The target is a type-4 uracil-DNA glycosylase from Eubacteriales, a member of an enzyme family that removes uracil from DNA. Its site combines basic side chains, polar loops and exposed hydrophobic residues, and faces a 65-residue minibinder.

Target sequence: MKKIPGIYRQWTESLQKHGYEPEELVFGAGNPEAEVLLIGEAPGAEEVAAGEPFVGKAGRNLNEFLSATGIAREMLYITNVVKFRPYRVSASGRKSNRPPSKKEIALCARCLEEEISAVAPKVIVTLGNTALQAVLGEEMRIGSCHGIVQAAQTPVFPLYHPASIIYRPSLREEYARDMDRLRLYLKRNLS

Starting binder: MTLEEEFWELAKKLPPVDRKFMEELFEKYKDDPEILEMLVDAVDNVVNGHLSNLEDYVDFPGGSI

The predicted pose of the binder on its target:
Amino acid sequence: MKKIPGIYRQWTESLQKHGYEPEELVFGAGNPEAEVLLIGEAPGAEEVAAGEPFVGKAGRNLNEFLSATGIAREMLYITNVVKFRPYRVSASGRKSNRPPSKKEIALCARCLEEEISAVAPKVIVTLGNTALQAVLGEEMRIGSCHGIVQAAQTPVFPLYHPASIIYRPSLREEYARDMDRLRLYLKRNLS
Amino acid sequence: MTLEEEFWELAKKLPPVDRKFMEELFEKYKDDPEILEMLVDAVDNVVNGHLSNLEDYVDFPGGSI
Repeated sequence: MKKIPGIYRQWTESLQKHGYEPEELVFGAGNPEAEVLLIGEAPGAEEVAAGEPFVGKAGRNLNEFLSATGIAREMLYITNVVKFRPYRVSASGRKSNRPPSKKEIALCARCLEEEISAVAPKVIVTLGNTALQAVLGEEMRIGSCHGIVQAAQTPVFPLYHPASIIYRPSLREEYARDMDRLRLYLKRNLS
Repeated sequence: MTLEEEFWELAKKLPPVDRKFMEELFEKYKDDPEILEMLVDAVDNVVNGHLSNLEDYVDFPGGSI
């Protein structure tokens, strides 16, 4: 079974052959023996600059919810479906975030599978539709299943992405309820 | 061009329902430059044909930020 450092050395080389320089890459971070694995969509500019997942605005939103429910971020393993920043150059010349393409998701799919196998979590928490679909299939829709654990080889607990609240502020209360359901699920099913 | 000026130039190209939606978000967040940049990016992606509608951003928020 591959270990995390070996996985990331291999994938640094593989993605470089596809045109992604090592400094553009953001892999997972956290407790490699975590019982809970969080999977987001893709890194943004702050994540690339830091070399760590979820350190920008969405990461700060995530931290607020984790703190409010007593879930220690340092006990988690956190990664994204895609290991580099999807962007386009806007009309004003600025790098503009965009959702990852199906090709980009496919390029990173085996890396994600290797991460899941190496961490061997007891539950996977998906953040947004991209992660949900990457783990459970393209037919899945976050709006239909958020906050409701999905039966799978490793159970999946779907959440909206922490950044979704920016585009729909009314979602904050729903997100808080979903986070409390996650807390209760972890309490009942882990340790 | 400032992020605010860029926002208004792009937003006027949106369908009326989408424009109203984005104008409401802009007013909520206009004093937060980090979020304002996200809103400008979202409008740019819709106007320039990379996404079909803004509601997709709830499900696919365009990368971790």

Every structure and every effect on binding described here is computed, not measured. Each mutant is built from, and compared with, the working design, the best binder so far. Replaced residues always belong to the binder.

The first mutant combines I35→V, D59→L and G62→A. In helix 3, I35 touches target K57; in helix 4, D59 meets target N129 and I142; and in the tail, the G62 backbone hydrogen-bonds to target E41. Predicted binding is essentially unchanged, so the working design stands. V35 keeps its contact, L59 turns to target R168, and A62 only grazes the surface. Gains and losses may cancel.

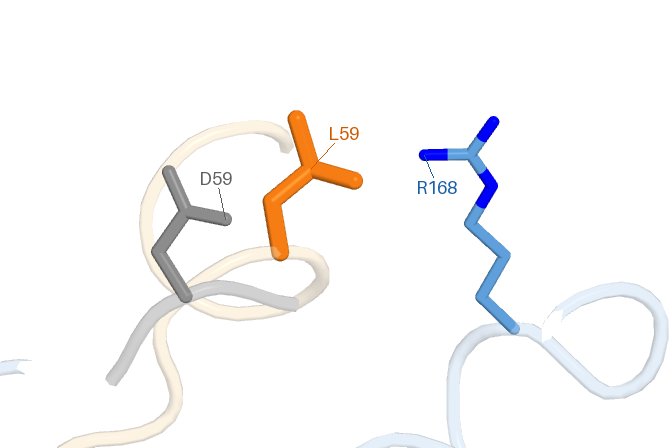
D59→L near target R168, with the old binder overlaid on the new pose; old side chains are gray, new ones orange and target residues blue. Dashes in these pictures mark polar contacts in a single prediction; the text counts only contacts that most of the models share.

H50→T and G62→E alter a loop histidine that hydrogen-bonds to target R88 and the glycine bonded to target E41. The pair is predicted to weaken binding greatly and is dropped. No reliable pose emerges. Repulsion between E62 and target E41 is plausible, but neither replacement can be singled out.

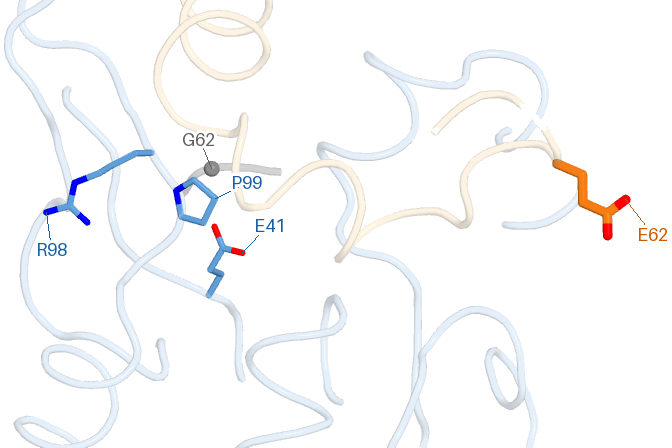
G62→E laid onto the earlier pose, near target E41, R98 and P99.

E6→I replaces a helix 1 glutamate that forms a salt bridge with target R94 and a hydrogen bond with target S92. Predicted binding falls sharply, and E6 stays. The mutant cannot be placed with confidence, but isoleucine can make neither interaction, which suggests that this polar anchor matters.

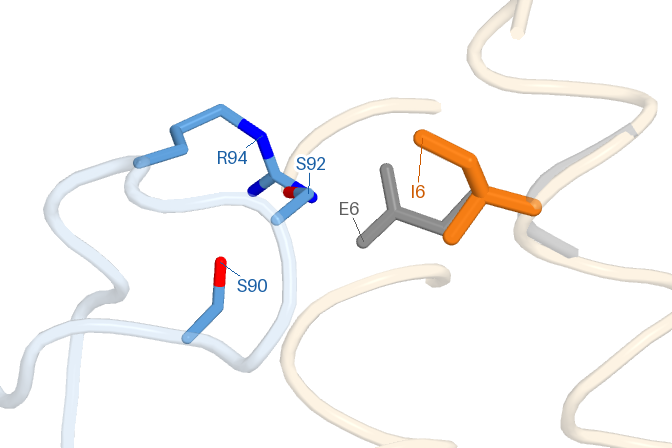
E6→I laid onto the earlier pose, near target S90, S92 and R94.

In helix 2, F21→W and M22→F enlarge a residue that grazes target Y167 and another with no lasting target contact. Together they are predicted to weaken binding severely and are discarded. Without a trustworthy pose, the cause is unclear; the added bulk might disturb the binder's own packing.

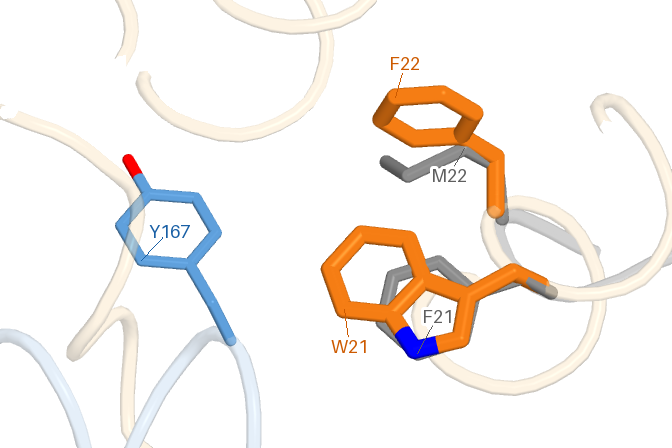
F21→W and M22→F laid onto the earlier pose, near target Y167.

D41→E lengthens a helix 3 aspartate that pairs with target R94 and hydrogen-bonds to target S96. This mutant is predicted to weaken binding greatly and is rejected. The pose shifts, and the glutamate bonds to the backbone of target N97 while losing the salt bridge. Since the charge is the same, side-chain length probably decides the fit.

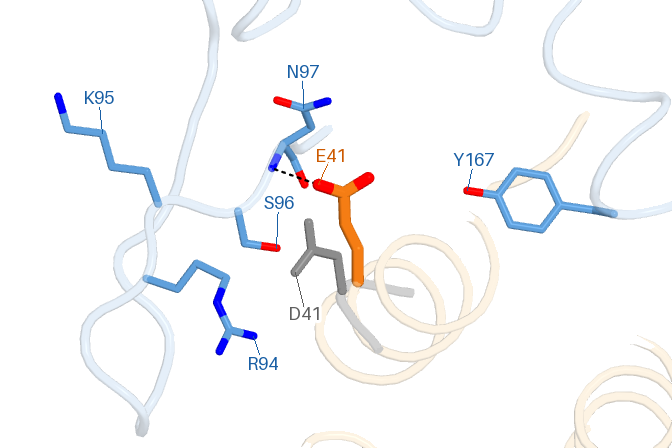
D41→E among target R94, K95, S96, N97 and Y167.

The next mutant carries L51→F, where a loop leucine rests against target P99, and G62→D, at the glycine bonded to target E41. It is predicted to weaken binding and is set aside. The binder adopts a different pose, with F51 against target H161 and A163 and D62 making no lasting contact. An acid near target E41 is again suspect, though again not tested alone.

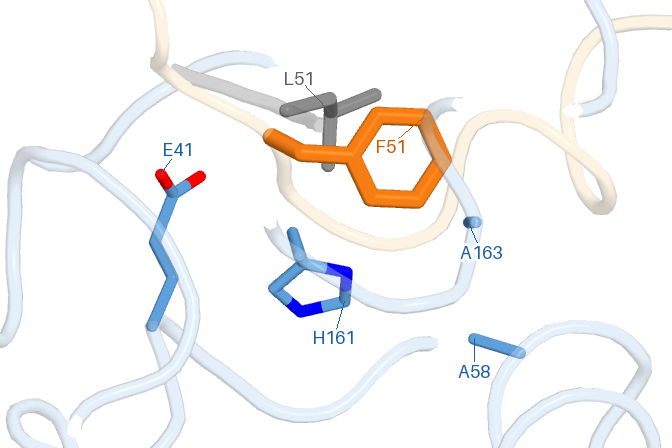
L51→F near target E41, A58, H161 and A163, with the old binder overlaid on the new pose.

Y29→Q and I35→W change a helix 2 tyrosine lying against target I166 and P169 and the isoleucine beside target K57. Predicted binding weakens, so neither is kept. W35 reaches target I166, but Q29 loses touch, and binder L25 and K28 each give up a contact. Helix 2 seems less well seated.

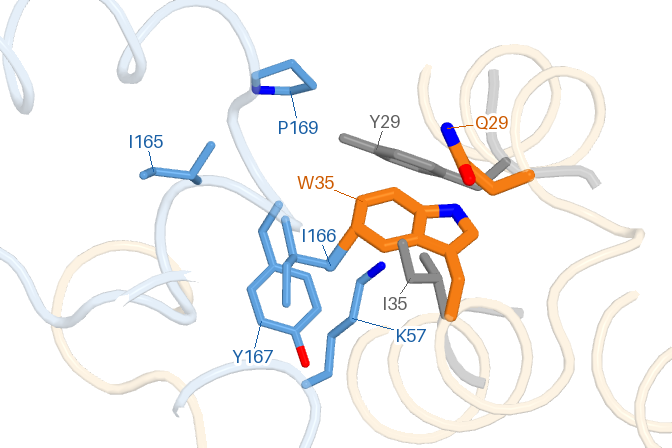
Y29→Q and I35→W near target K57, I166, Y167 and P169.

Y29→L tests that tyrosine's contact with target I166 and P169 on its own. The replacement is predicted to weaken binding greatly, and Y29 remains. Leucine only brushes target I166, and binder K28 and L39 lose their contacts with target P169 and Y167, respectively. Greasiness alone appears insufficient; the ring's reach and breadth probably matter.

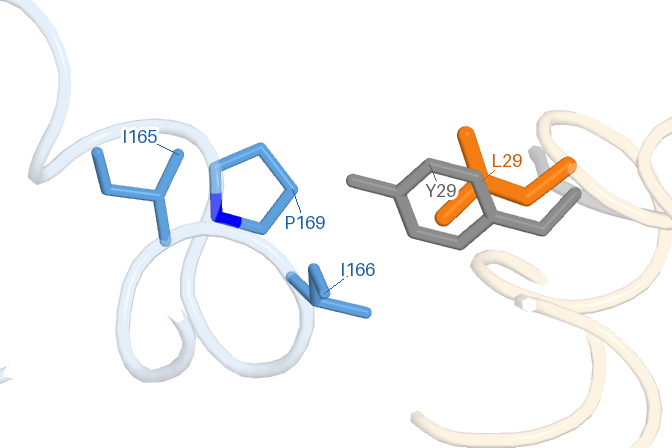
Y29→L near target I165, I166 and P169.

N53→S changes a loop residue with no lasting target contact. Predicted binding stays about level, and the working design is retained. Serine also stays clear of the target, as fits a position outside the interface.

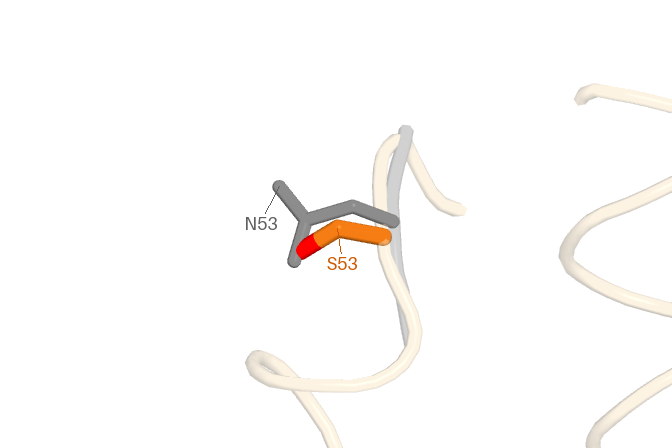
N53→S, with no target residue close enough to draw.

D44→E extends the helix 3 aspartate that pairs with target R88. No appreciable change in binding is predicted, and D44 stays. The glutamate leaves the arginine to touch target S90 and bond to the backbone of target A91. These contacts, with new hydrogen bonds elsewhere, may offset the lost salt bridge.

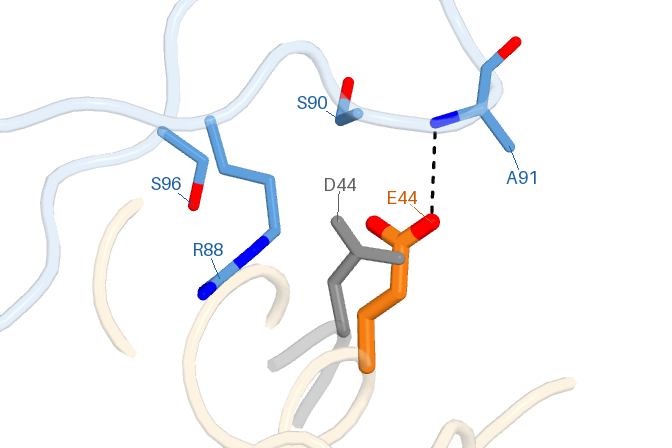
D44→E near target R88, S90, A91 and S96.

Another mutant joins F21→W, L54→M and F60→S. F21 grazes target Y167, L54 in helix 4 has no lasting contact, and F60 in the tail lies against target P99, N129 and T130. The combination is predicted to strengthen binding and becomes the working design. W21 hydrogen-bonds to the backbone of target Y167, as phenylalanine's ring cannot, and leans on target R168. S60 bonds to target T130 and still touches target P99, while M54 remains disengaged. Credit cannot be divided, but tryptophan is evidently tolerable here, casting suspicion on M22→F or its pairing with W21 in the earlier mutant.

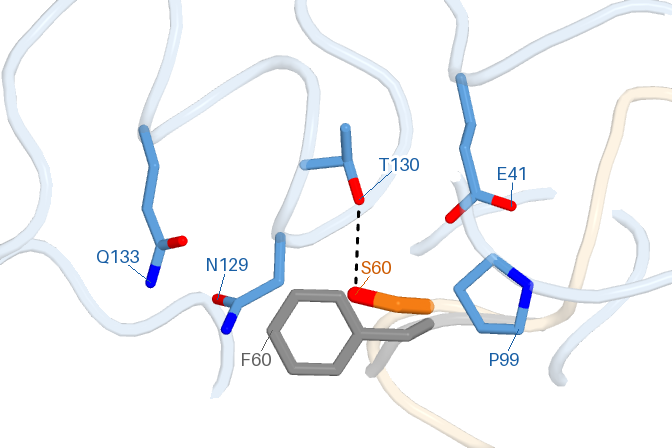
F60→S near target E41, P99, N129, T130 and Q133.

G62→A now comes alone, adding a methyl group where the backbone bonds to target E41. It is predicted to strengthen binding and is carried forward. Alanine gives up that bond but nestles against target N97, R98 and P99. Binder M54 gains target Y167 and binder I65 gains target F54, although S60 loses its hydrogen bond. The methyl probably fills a small space and steadies the tail. Its effect in the first mutant may have been masked by the other replacements, or may depend on the newer background.

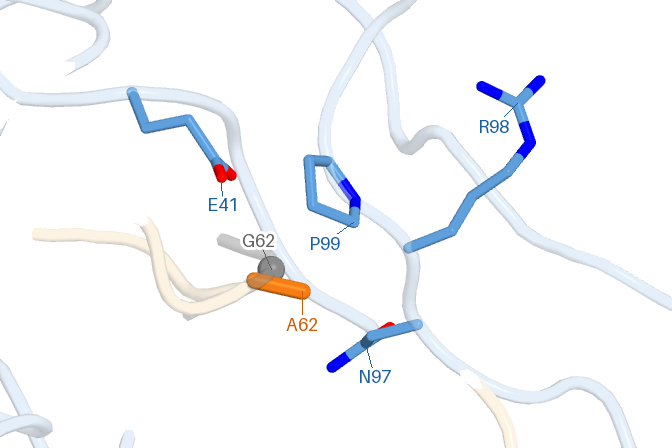
G62→A near target E41, N97, R98 and P99.

L25→V shortens a helix 2 leucine touching target Y167 and P169, while D44→G removes a side chain bonded to target R88 and S96. A large loss of binding is predicted, and both are rejected. V25 scarcely reaches the target, and G44 makes no lasting contact. Either loss could matter, and both new residues favor helices less than those they replace.

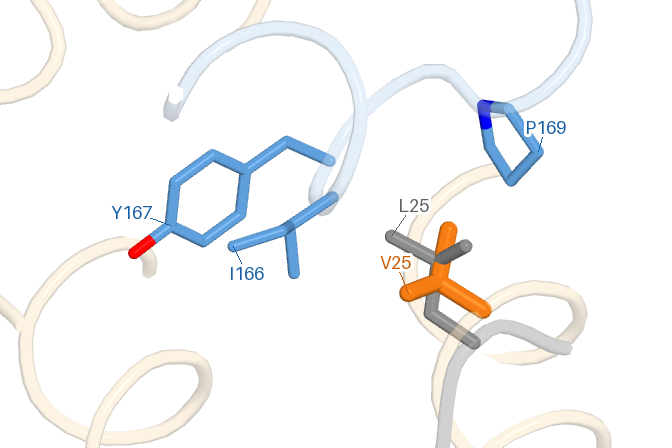
L25→V near target I166, Y167 and P169.

S60→N and A62→G alter a serine now only skimming target E41, P99, N129 and T130, and the alanine against target N97, R98 and P99. The pair is predicted to weaken binding and is not adopted. N60 bonds to target T130 and G62 regains target E41, yet the methyl contacts vanish, as does binder M54's contact with target Y167. This agrees with a preference for alanine, though N60 may contribute.

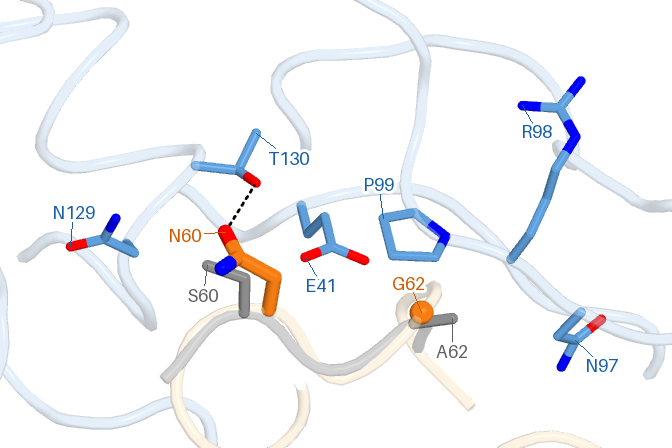
S60→N and A62→G near target E41, N97, R98, P99, N129 and T130.

L25→R, Y57→L and I65→V come together. L25 touches target Y167 and P169, binder Y57 in helix 4 meets target Y167, and the terminal I65 sits among target G40, F54, L127 and P162. Predicted binding drops steeply, leaving the working design in place. R25 and L57 preserve the old contacts, but V65 disengages. R25 also bonds to the backbone of target Y167, while binder W21 loses that bond. The vacated hydrophobic pocket and the displaced tryptophan are both possible causes.

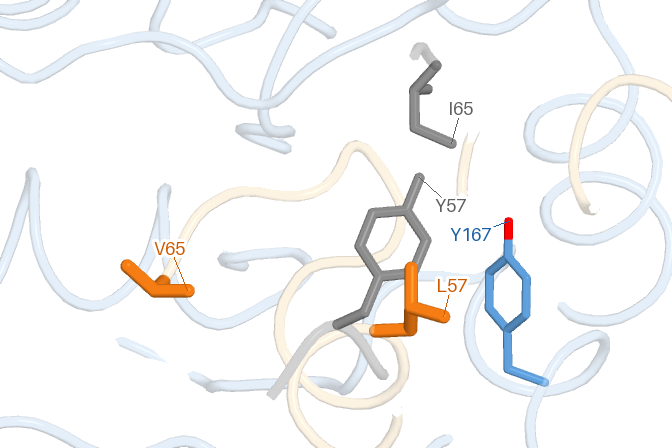
I65→V and Y57→L, with target Y167 drawn and the old binder overlaid on the new pose.

H50→A and L51→Y change neighboring loop residues: H50 by now has no lasting target contact, and L51 just brushes target P99. The mutant is predicted to strengthen binding and becomes the working design. Both new residues lie against target P99, and binder N48 reaches target R88. Aromatic rings often pack well against proline, and the smaller neighbor may make room, although neither replacement is isolated.

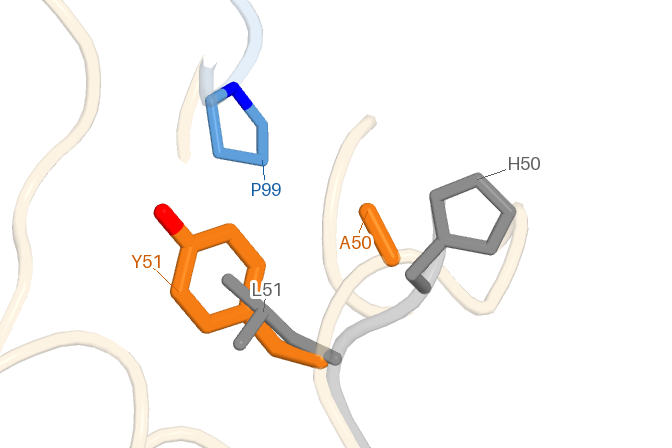
H50→A and L51→Y beside target P99.

E34→P and D59→S replace two acids. E34 in helix 3 touches target K57 and pairs with target R60, despite lying near target E46; D59 meets target I142 and bonds backbone to backbone with target N129. The result is predicted to weaken binding and is discarded. P34 loses contact, and S59 only skims target I142, Y160 and S164. The lost salt bridge and looser fit may outweigh any relief of repulsion from target E46.

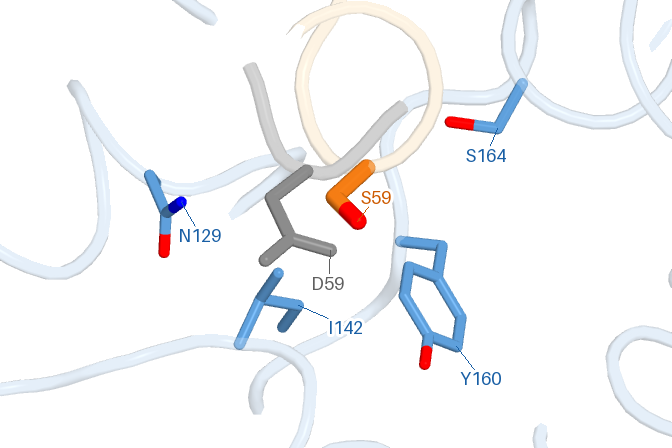
D59→S near target N129, I142, Y160 and S164.

The best design overall carries F21→W, H50→A, L51→Y, L54→M, F60→S and G62→A. Its modelled interface is confident, and it is predicted to bind far more strongly than the starting binder.

Final binder: MTLEEEFWELAKKLPPVDRKWMEELFEKYKDDPEILEMLVDAVDNVVNGAYSNMEDYVDSPAGSI

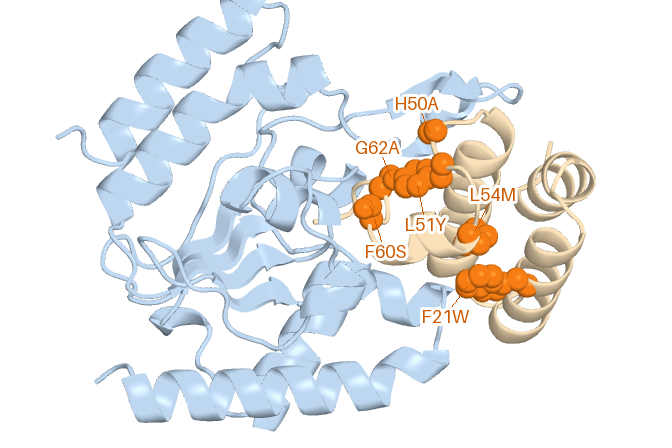
The final complex, with the target pale blue, the binder pale orange and side chains that differ from the start as orange spheres.

For this target, the predictions favor acids facing the basic residues, especially binder E6 and the short D41 at target R94. Binder E34 and D44 add salt bridges to target R60 and R88, though the latter appears exchangeable for other contacts. The surface from target I166 to P169 favors substantial hydrophobic side chains, notably binder Y29, supported by W21, L25 and Y57. Around target P99, they favor alanine at binder position 62 and the pairing of A50 with Y51, while the terminal I65 fits against target F54 and P162.

The predictions most clearly disfavor replacing E6 with a hydrophobe, lengthening D41 or trading the Y29 ring for leucine. On the less certain evidence of combined replacements, they also discourage acids at position 62, added bulk at 22, and shorter side chains at 25 and 65.